# Editing a nanobody against a polyhydroxyalkanoic acid system family protein

The surface covered by the binder is largely helical, a patch of leucines, isoleucines and phenylalanines bordered by glutamates and arginines. It belongs to a polyhydroxyalkanoic acid system family protein from Candidatus Accumulibacter, and the binder is a nanobody (VHH) of 114 residues. All structures and effects described here come from computation, not from experiment.

Target sequence: MSDIIIRRQHGKSLAEARASAEHMAAELKEEFDLDYIWIGNVMRFKRPGVAGELSVNDQTVALNIRLGLLLFALKPAIEREIHRFFDENFPS

Starting nanobody: QVQLVESGGGLVQAEGSLRLSCLVSGDIFSISRLGWYRQAPGKQREFVARITGLGTTDYADSVRGRFTISKDNSKKTLYLQMGSLQPEDTAVYYCRLKFFFTYWGQGTQVTVSS

Numbering is sequential along each chain and follows no antibody scheme. The starting nanobody meets the target through CDR1 (D27, I28, I31 and R33) and CDR3 (K98, F99, F100, F101 and Y103). Each trial edits the current lead, the best design up to that point, and is compared with it.

## Trial 1: D58N and F101Y

D58N alters a CDR2 residue with no steady target contact, while F101Y adds a hydroxyl to a CDR3 ring lying against target R84, F85 and E88. Bearing these substitutions, the binder is predicted to bind less strongly. The variant cannot be placed reliably on the target, so no contacts explain the loss.

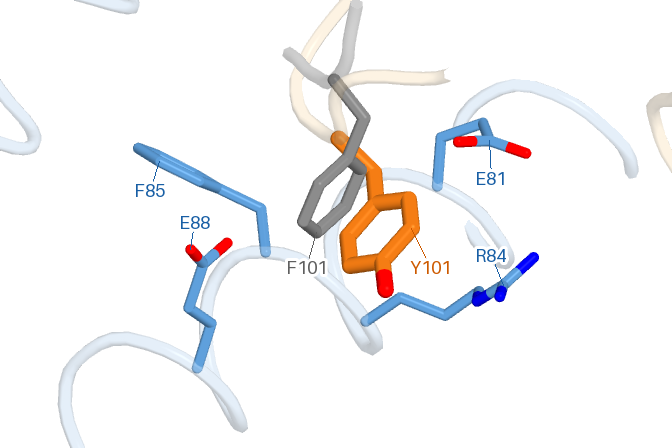
F101Y near target E81, R84, F85 and E88, with the old side chain gray, the new one orange and target residues blue. Dashes in these pictures mark polar contacts in a single prediction; the text follows the consensus of the predictions, so the two can differ.

## Trial 2: R33Q and F101W

R33Q removes a CDR1 charge that forms a salt bridge with target E30, and F101W enlarges the ring beside target R84, F85 and E88. As a result, predicted affinity falls sharply. No dependable pose emerges. The lost charge or the added bulk could be responsible, but the trial does not separate them.

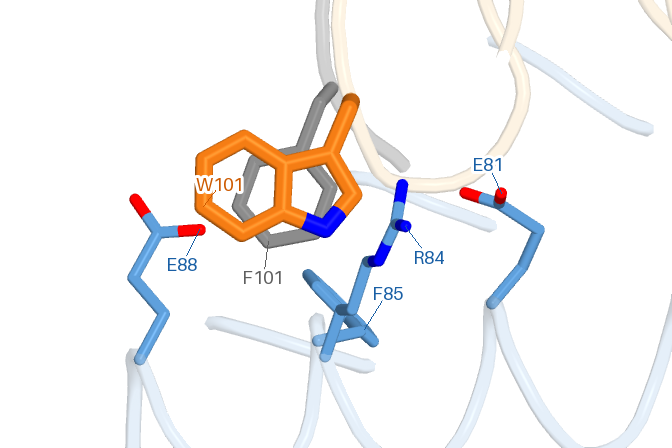
F101W with target E81, R84, F85 and E88.

## Trial 3: L54D and K98S

Binder L54, in CDR2, only grazes target R47, whereas K98 forms salt bridges with target E27, E30 and E31. The model indicates that L54D and K98S together weaken the interface. The binding geometry becomes uncertain, leaving the cause unresolved, and the starting design remains the current lead.

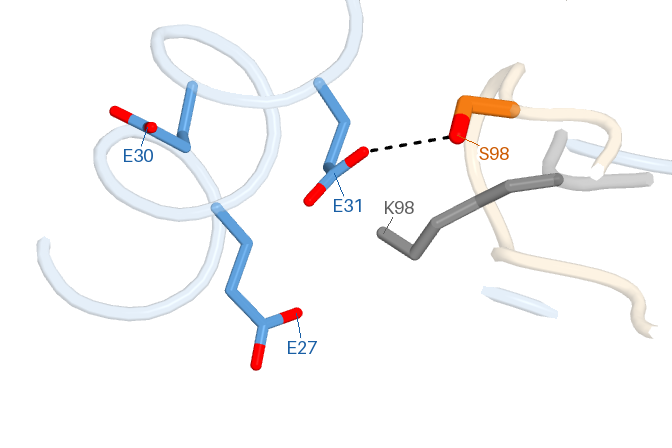
K98S with target E27, E30 and E31.

## Trial 4: F99A

F99A reduces to a methyl group the CDR3 ring that rests against target F32, I78 and E81. Bearing this substitution, the binder is expected to bind far less strongly. No convincing pose is found, but this edit stands alone, and alanine is probably too small to cover the hydrophobic surface beneath the ring.

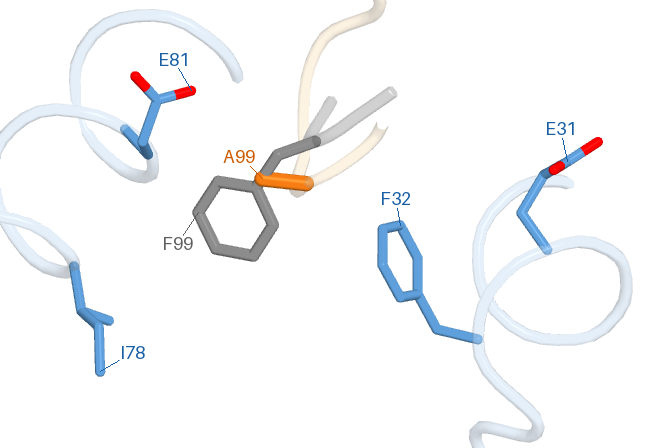
F99A with target E31, F32, I78 and E81.

## Trial 5: F101N

F101N puts a small amide in place of the ring against target R84, F85 and E88. As a result, computed affinity increases, and the variant becomes the current lead.

N101 stays against target R84 and F85 and forms hydrogen bonds to both the side chain and the backbone of E81. Binder Y103 also settles against E81, and binder I28 reaches target A77. The likely advantage is that asparagine can satisfy polar groups at this edge of the patch, which a phenyl ring cannot do.

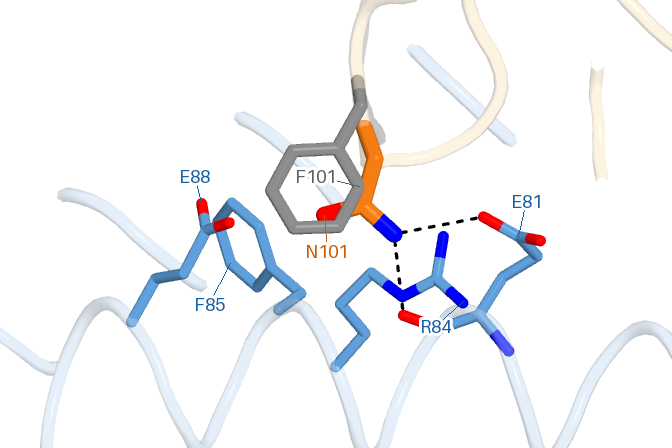
F101N with target E81, R84, F85 and E88.

## Trial 6: K98S and F100I

K98S removes the lysine paired with target E27, E30 and E31. F100I replaces a residue that contacts target E27, L28, E31, F32, I82 and F85 and hydrogen-bonds to E31 through its backbone. In the model these edits strengthen the interface, and both are carried forward.

I100 nestles against target F32, E81, I82 and F85, while S98 only brushes E31. Binder R96 takes over the salt bridge to E31, and binder I31 and F99 reach target L71, although binder R33 loses its bridge to E30 and I28 leaves A77. The smaller side chains may let the loop seat differently, but neither edit can be credited alone.

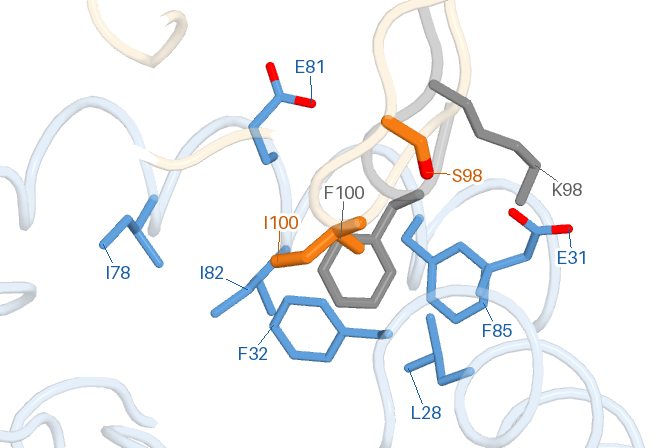
F100I and K98S with target L28, E31, F32, I78, E81, I82 and F85.

## Trial 7: D27Y and Y103K

Binder D27 touches target A77 and forms a salt bridge with R80, while Y103 lies against target E81 and R84 and hydrogen-bonds to both. Bearing D27Y and Y103K, the binder is predicted to bind much less strongly. Its placement is unreliable. Lysine might suit E81, but it lacks the flat ring and could be repelled by R84; the CDR1 edit may also contribute.

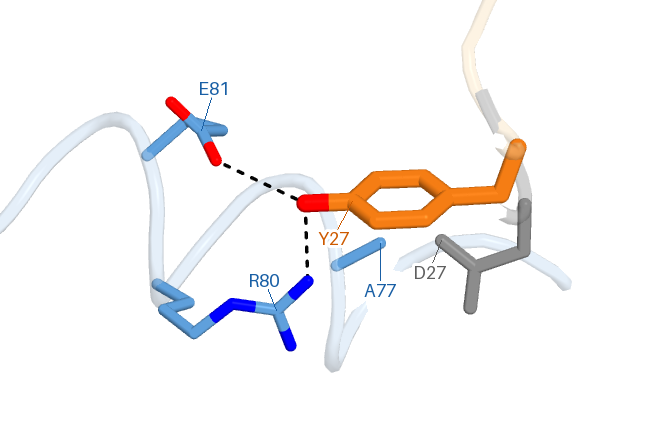
D27Y with target A77, R80 and E81.

## Trial 8: N101G and Y103Q

N101G and Y103Q change both CDR3 residues that hydrogen-bond to target E81; N101 also touches target F85, and Y103 engages R84. As a result, modelled affinity drops steeply.

G101 makes only glancing contacts. Q103 keeps a hydrogen bond to E81 but loses R84, and binder F99 leaves target L71. A new backbone hydrogen bond from binder I100 to R84 apparently cannot replace what the amide and the ring provide together.

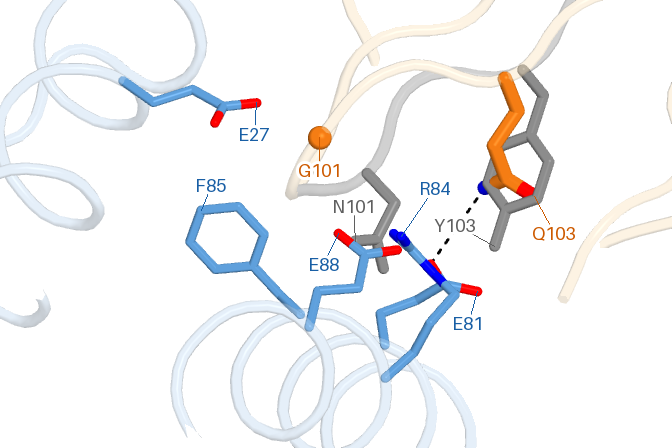
N101G and Y103Q with target E27, E81, R84, F85 and E88.

## Trial 9: I28L and L54D

I28L reshapes a CDR1 side chain that touches target E81, and L54D charges a CDR2 position that now has no steady contact. The model finds a stronger interface, and this variant becomes the current lead.

Binder L28 spans target A77 and E81, D54 makes no lasting contact, and binder D27 loses its salt bridge to R80. Leucine may fit the helix face better, although its effect is not isolated. The lead now carries both L54D and K98S, the pair that lowers predicted binding in trial 3, so their effect appears to depend on the surrounding sequence.

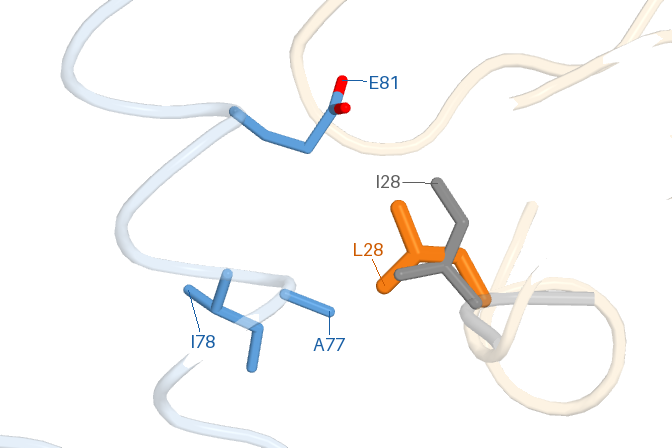
I28L with target A77, I78 and E81.

## Trial 10: S98A

S98A removes the hydroxyl from a residue that only skims target E31. Bearing this substitution, the binder is expected to bind with about the same strength, and the lead keeps its serine. A98 touches E31 just as lightly, which suggests that the hydroxyl contributes little.

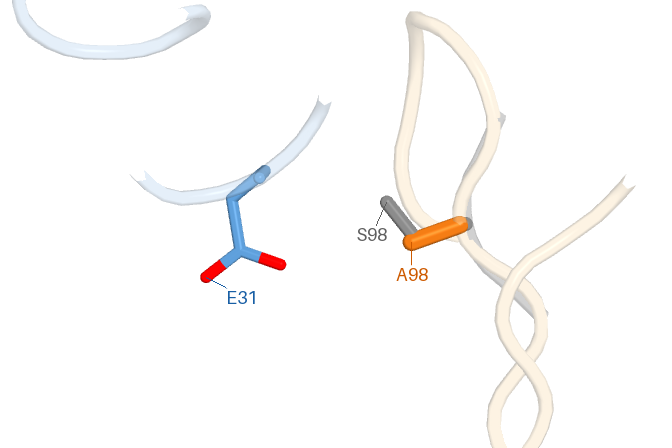
S98A with target E31.

## Trial 11: F99L

F99L substitutes an aliphatic side chain for the ring that now covers target F32, L71 and I78. As a result, predicted affinity decreases.

L99 retains only F32. Binder L28 shifts from target E81 to L74, and the salt bridge from binder D27 to target R80 returns without making up the loss. Hydrophobicity alone seems insufficient at position 99, where leucine lacks the reach of a ring.

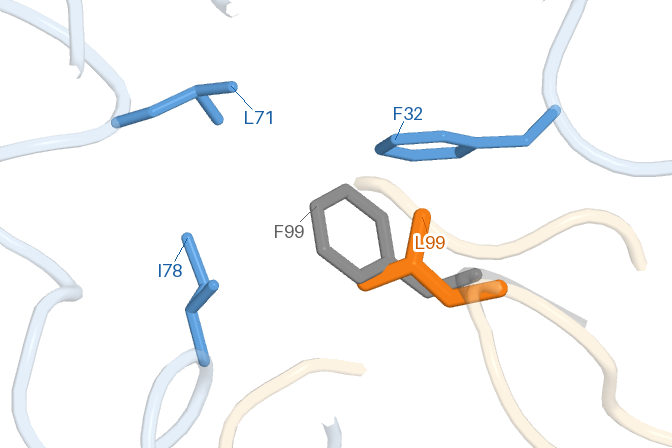
F99L with target F32, L71 and I78.

## Trial 12: I31F and F99L

I31F enlarges the CDR1 residue resting on target L74, while F99L again replaces the ring over target F32, L71 and I78. According to the model, the pair weakens the interface.

F31 spreads across target L70, L71 and L74, and binder L28 gains L74, but L99 again holds only F32. Since F99L is unfavorable by itself, the wider CDR1 contact appears unable to offset it. The value of I31F alone remains unknown.

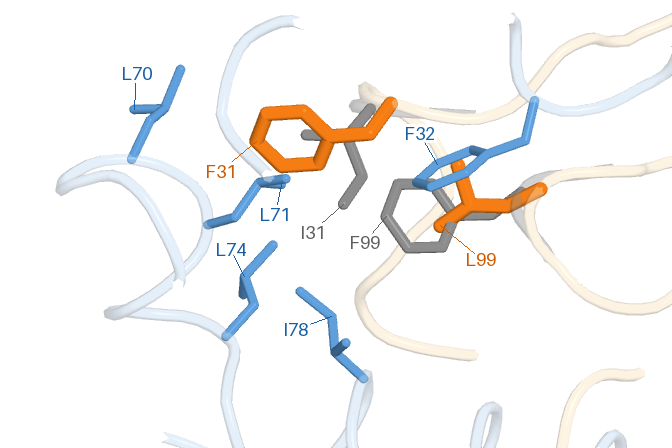
F99L and I31F with target F32, L70, L71, L74 and I78.

## Trial 13: I100Y and Y103P

Binder I100 sits against target F32, E81, I82 and F85, and Y103 hydrogen-bonds to target E81 and R84. Bearing I100Y and Y103P, the binder is computed to bind far less strongly. The variant has no trustworthy pose. Tyrosine may bring a hydroxyl into a mostly nonpolar site, and proline both removes the hydrogen-bonding side chain and constrains the backbone; either could be costly.

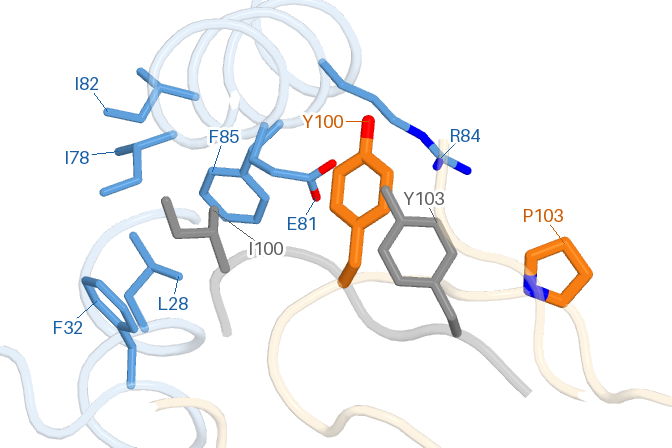
I100Y and Y103P, laid onto the earlier design's pose, with target L28, F32, I78, E81, I82, R84 and F85.

## Trial 14: S98A and F99Y

S98A trims the serine at the edge of target E31, and F99Y adds a hydroxyl to the ring over target F32, L71 and I78. As a result, predicted affinity roughly holds, and the current lead is retained.

A98 has no steady contact, and Y99 keeps F32 and I78 while losing L71. Binder L28 trades target E81 for L74 and I78, and binder D27 pairs with R80 again. Because S98A alone changes little, tyrosine appears to be tolerated, probably because its ring still bridges F32 and I78.

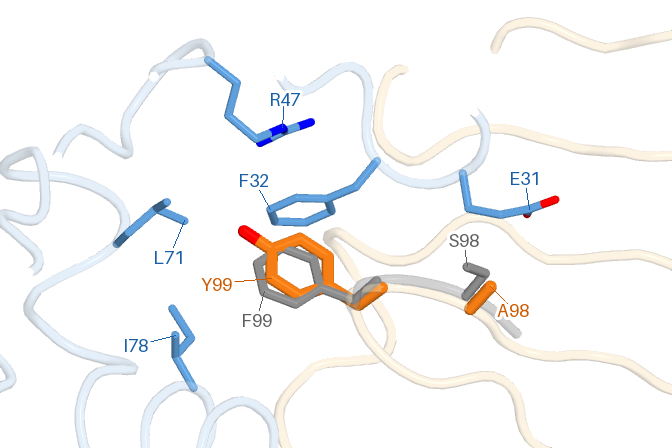
F99Y and S98A with target E31, F32, R47, L71 and I78.

## Trial 15: D27H and Y103W

D27H changes a residue now only loosely in touch with target L74 and A77, and Y103W replaces the tyrosine bonded to target E81 and R84. The model points to a greatly weakened interface. No pose is credible enough to inspect. Tryptophan is aromatic but bulkier and lacks the hydroxyl, which may matter, although D27H cannot be excluded as the cause.

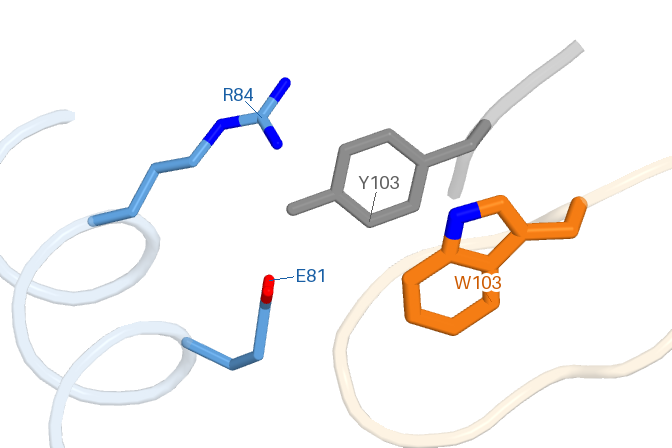
Y103W with target E81 and R84.

## Trial 16: I100P

I100P places proline at the CDR3 position that meets target F32, E81, I82 and F85. Bearing this substitution, the binder is predicted to bind much more weakly.

P100 touches target L28, F32 and F85 but loses E81 and I82. Binder L28 gains target L74 and I78, and binder D27 regains R80. Proline is probably too short to reach I82, and its rigid backbone may strain the loop.

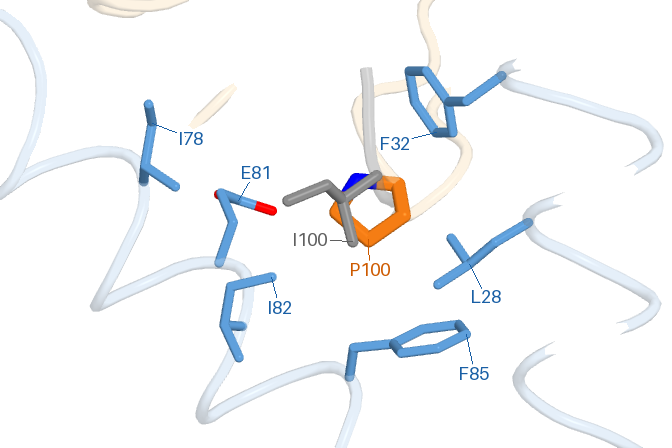
I100P with target L28, F32, I78, E81, I82 and F85.

## Trial 17: N101Y

N101Y replaces the amide that hydrogen-bonds to target E81 and lies against R84 and F85. As a result, expected affinity decreases sharply.

Y101 looks well connected, lying against target R84, F85 and E88 and hydrogen-bonding to E88 and to the backbone of R84 and F85. However, its bonds to E81 are gone, binder I100 loses target F32, and binder Y103 no longer lies flush with E81 and R84. The large ring seems to gain its own contacts at its neighbors' expense.

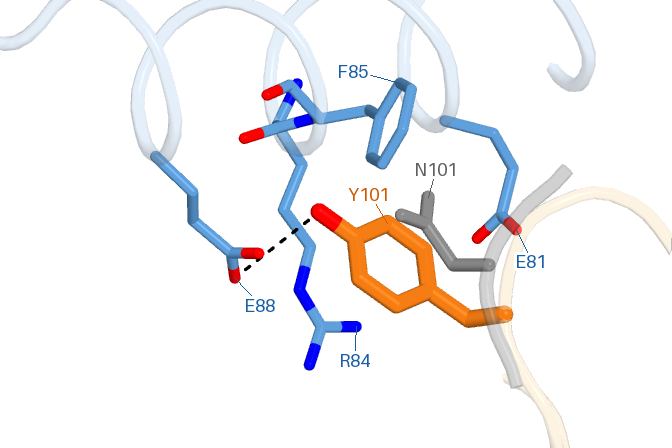
N101Y with target E81, R84, F85 and E88.

## Trial 18: I100D and Y103K

I100D introduces a negative charge against target F32, E81, I82 and F85, and Y103K a positive one in place of the tyrosine on target E81 and R84. In the model, the interface weakens severely.

The binder shifts, and neither new residue holds a steady contact. Binder L28 picks up target F32 and I78, but binder I31, R96 and F99 lose target L74, E31 and I78, respectively. Burying aspartate among nonpolar residues and beside a glutamate is probably unfavorable, though the lysine may share responsibility.

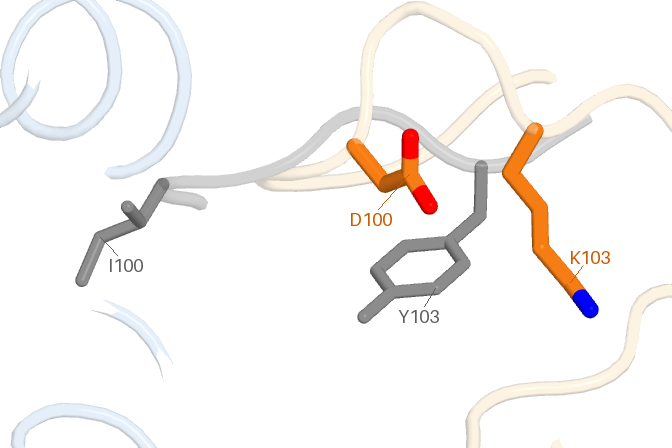
I100D and Y103K, with the old binder laid onto the new pose and no target residue close enough to be drawn.

## The resulting design: I28L, L54D, K98S, F100I and F101N

The best design overall is that of trial 9, which includes the edits from trials 5 and 6. It is predicted to bind far better than the starting nanobody, and its modelled interface is moderately confident.

Final sequence: QVQLVESGGGLVQAEGSLRLSCLVSGDLFSISRLGWYRQAPGKQREFVARITGDGTTDYADSVRGRFTISKDNSKKTLYLQMGSLQPEDTAVYYCRLSFINTYWGQGTQVTVSS

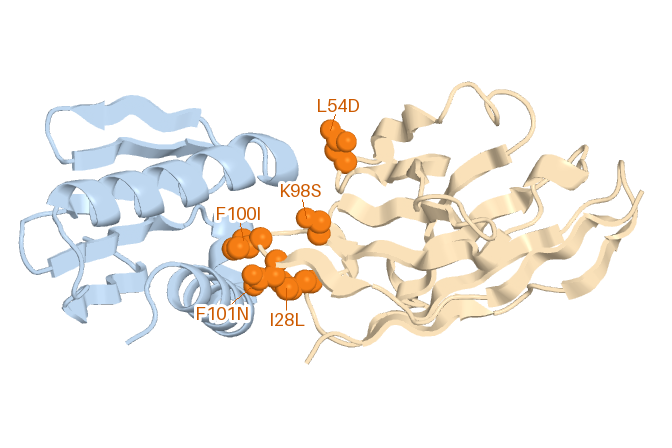
The final complex, with the target pale blue, the binder pale orange and the side chains that differ from the start as orange spheres.

## What the target wants from a binder

The predictions favor a CDR3 that covers the hydrophobic patch and hydrogen-bonds to its polar rim. Binder position 99 calls for an aromatic ring, phenylalanine or tyrosine, across target F32 and I78. Position 100 suits a branched hydrophobic residue such as isoleucine against target F32, I82 and F85, and position 101 a compact amide bonded to target E81. Tyrosine at 103, engaging target E81 and R84, is best retained: every variant replacing it fares far worse, although each carries a second edit.

Around this core, the favored design places binder L28 against target A77 and E81 and binder I31 against target L74, with salt bridges from binder R96 to target E31 and from binder R33 to target D33. Position 98 accepts serine or alanine, and the bridge from binder D27 to target R80 appears dispensable.

The predictions argue against alanine or leucine at 99, proline at 100 and a bulky ring at 101. On evidence from paired edits only, they also discourage aspartate or tyrosine at 100 and glycine at 101. Extra contacts are not in themselves a gain on this surface, particularly when they displace the CDR3 residues that hold target F32, I78 and E81.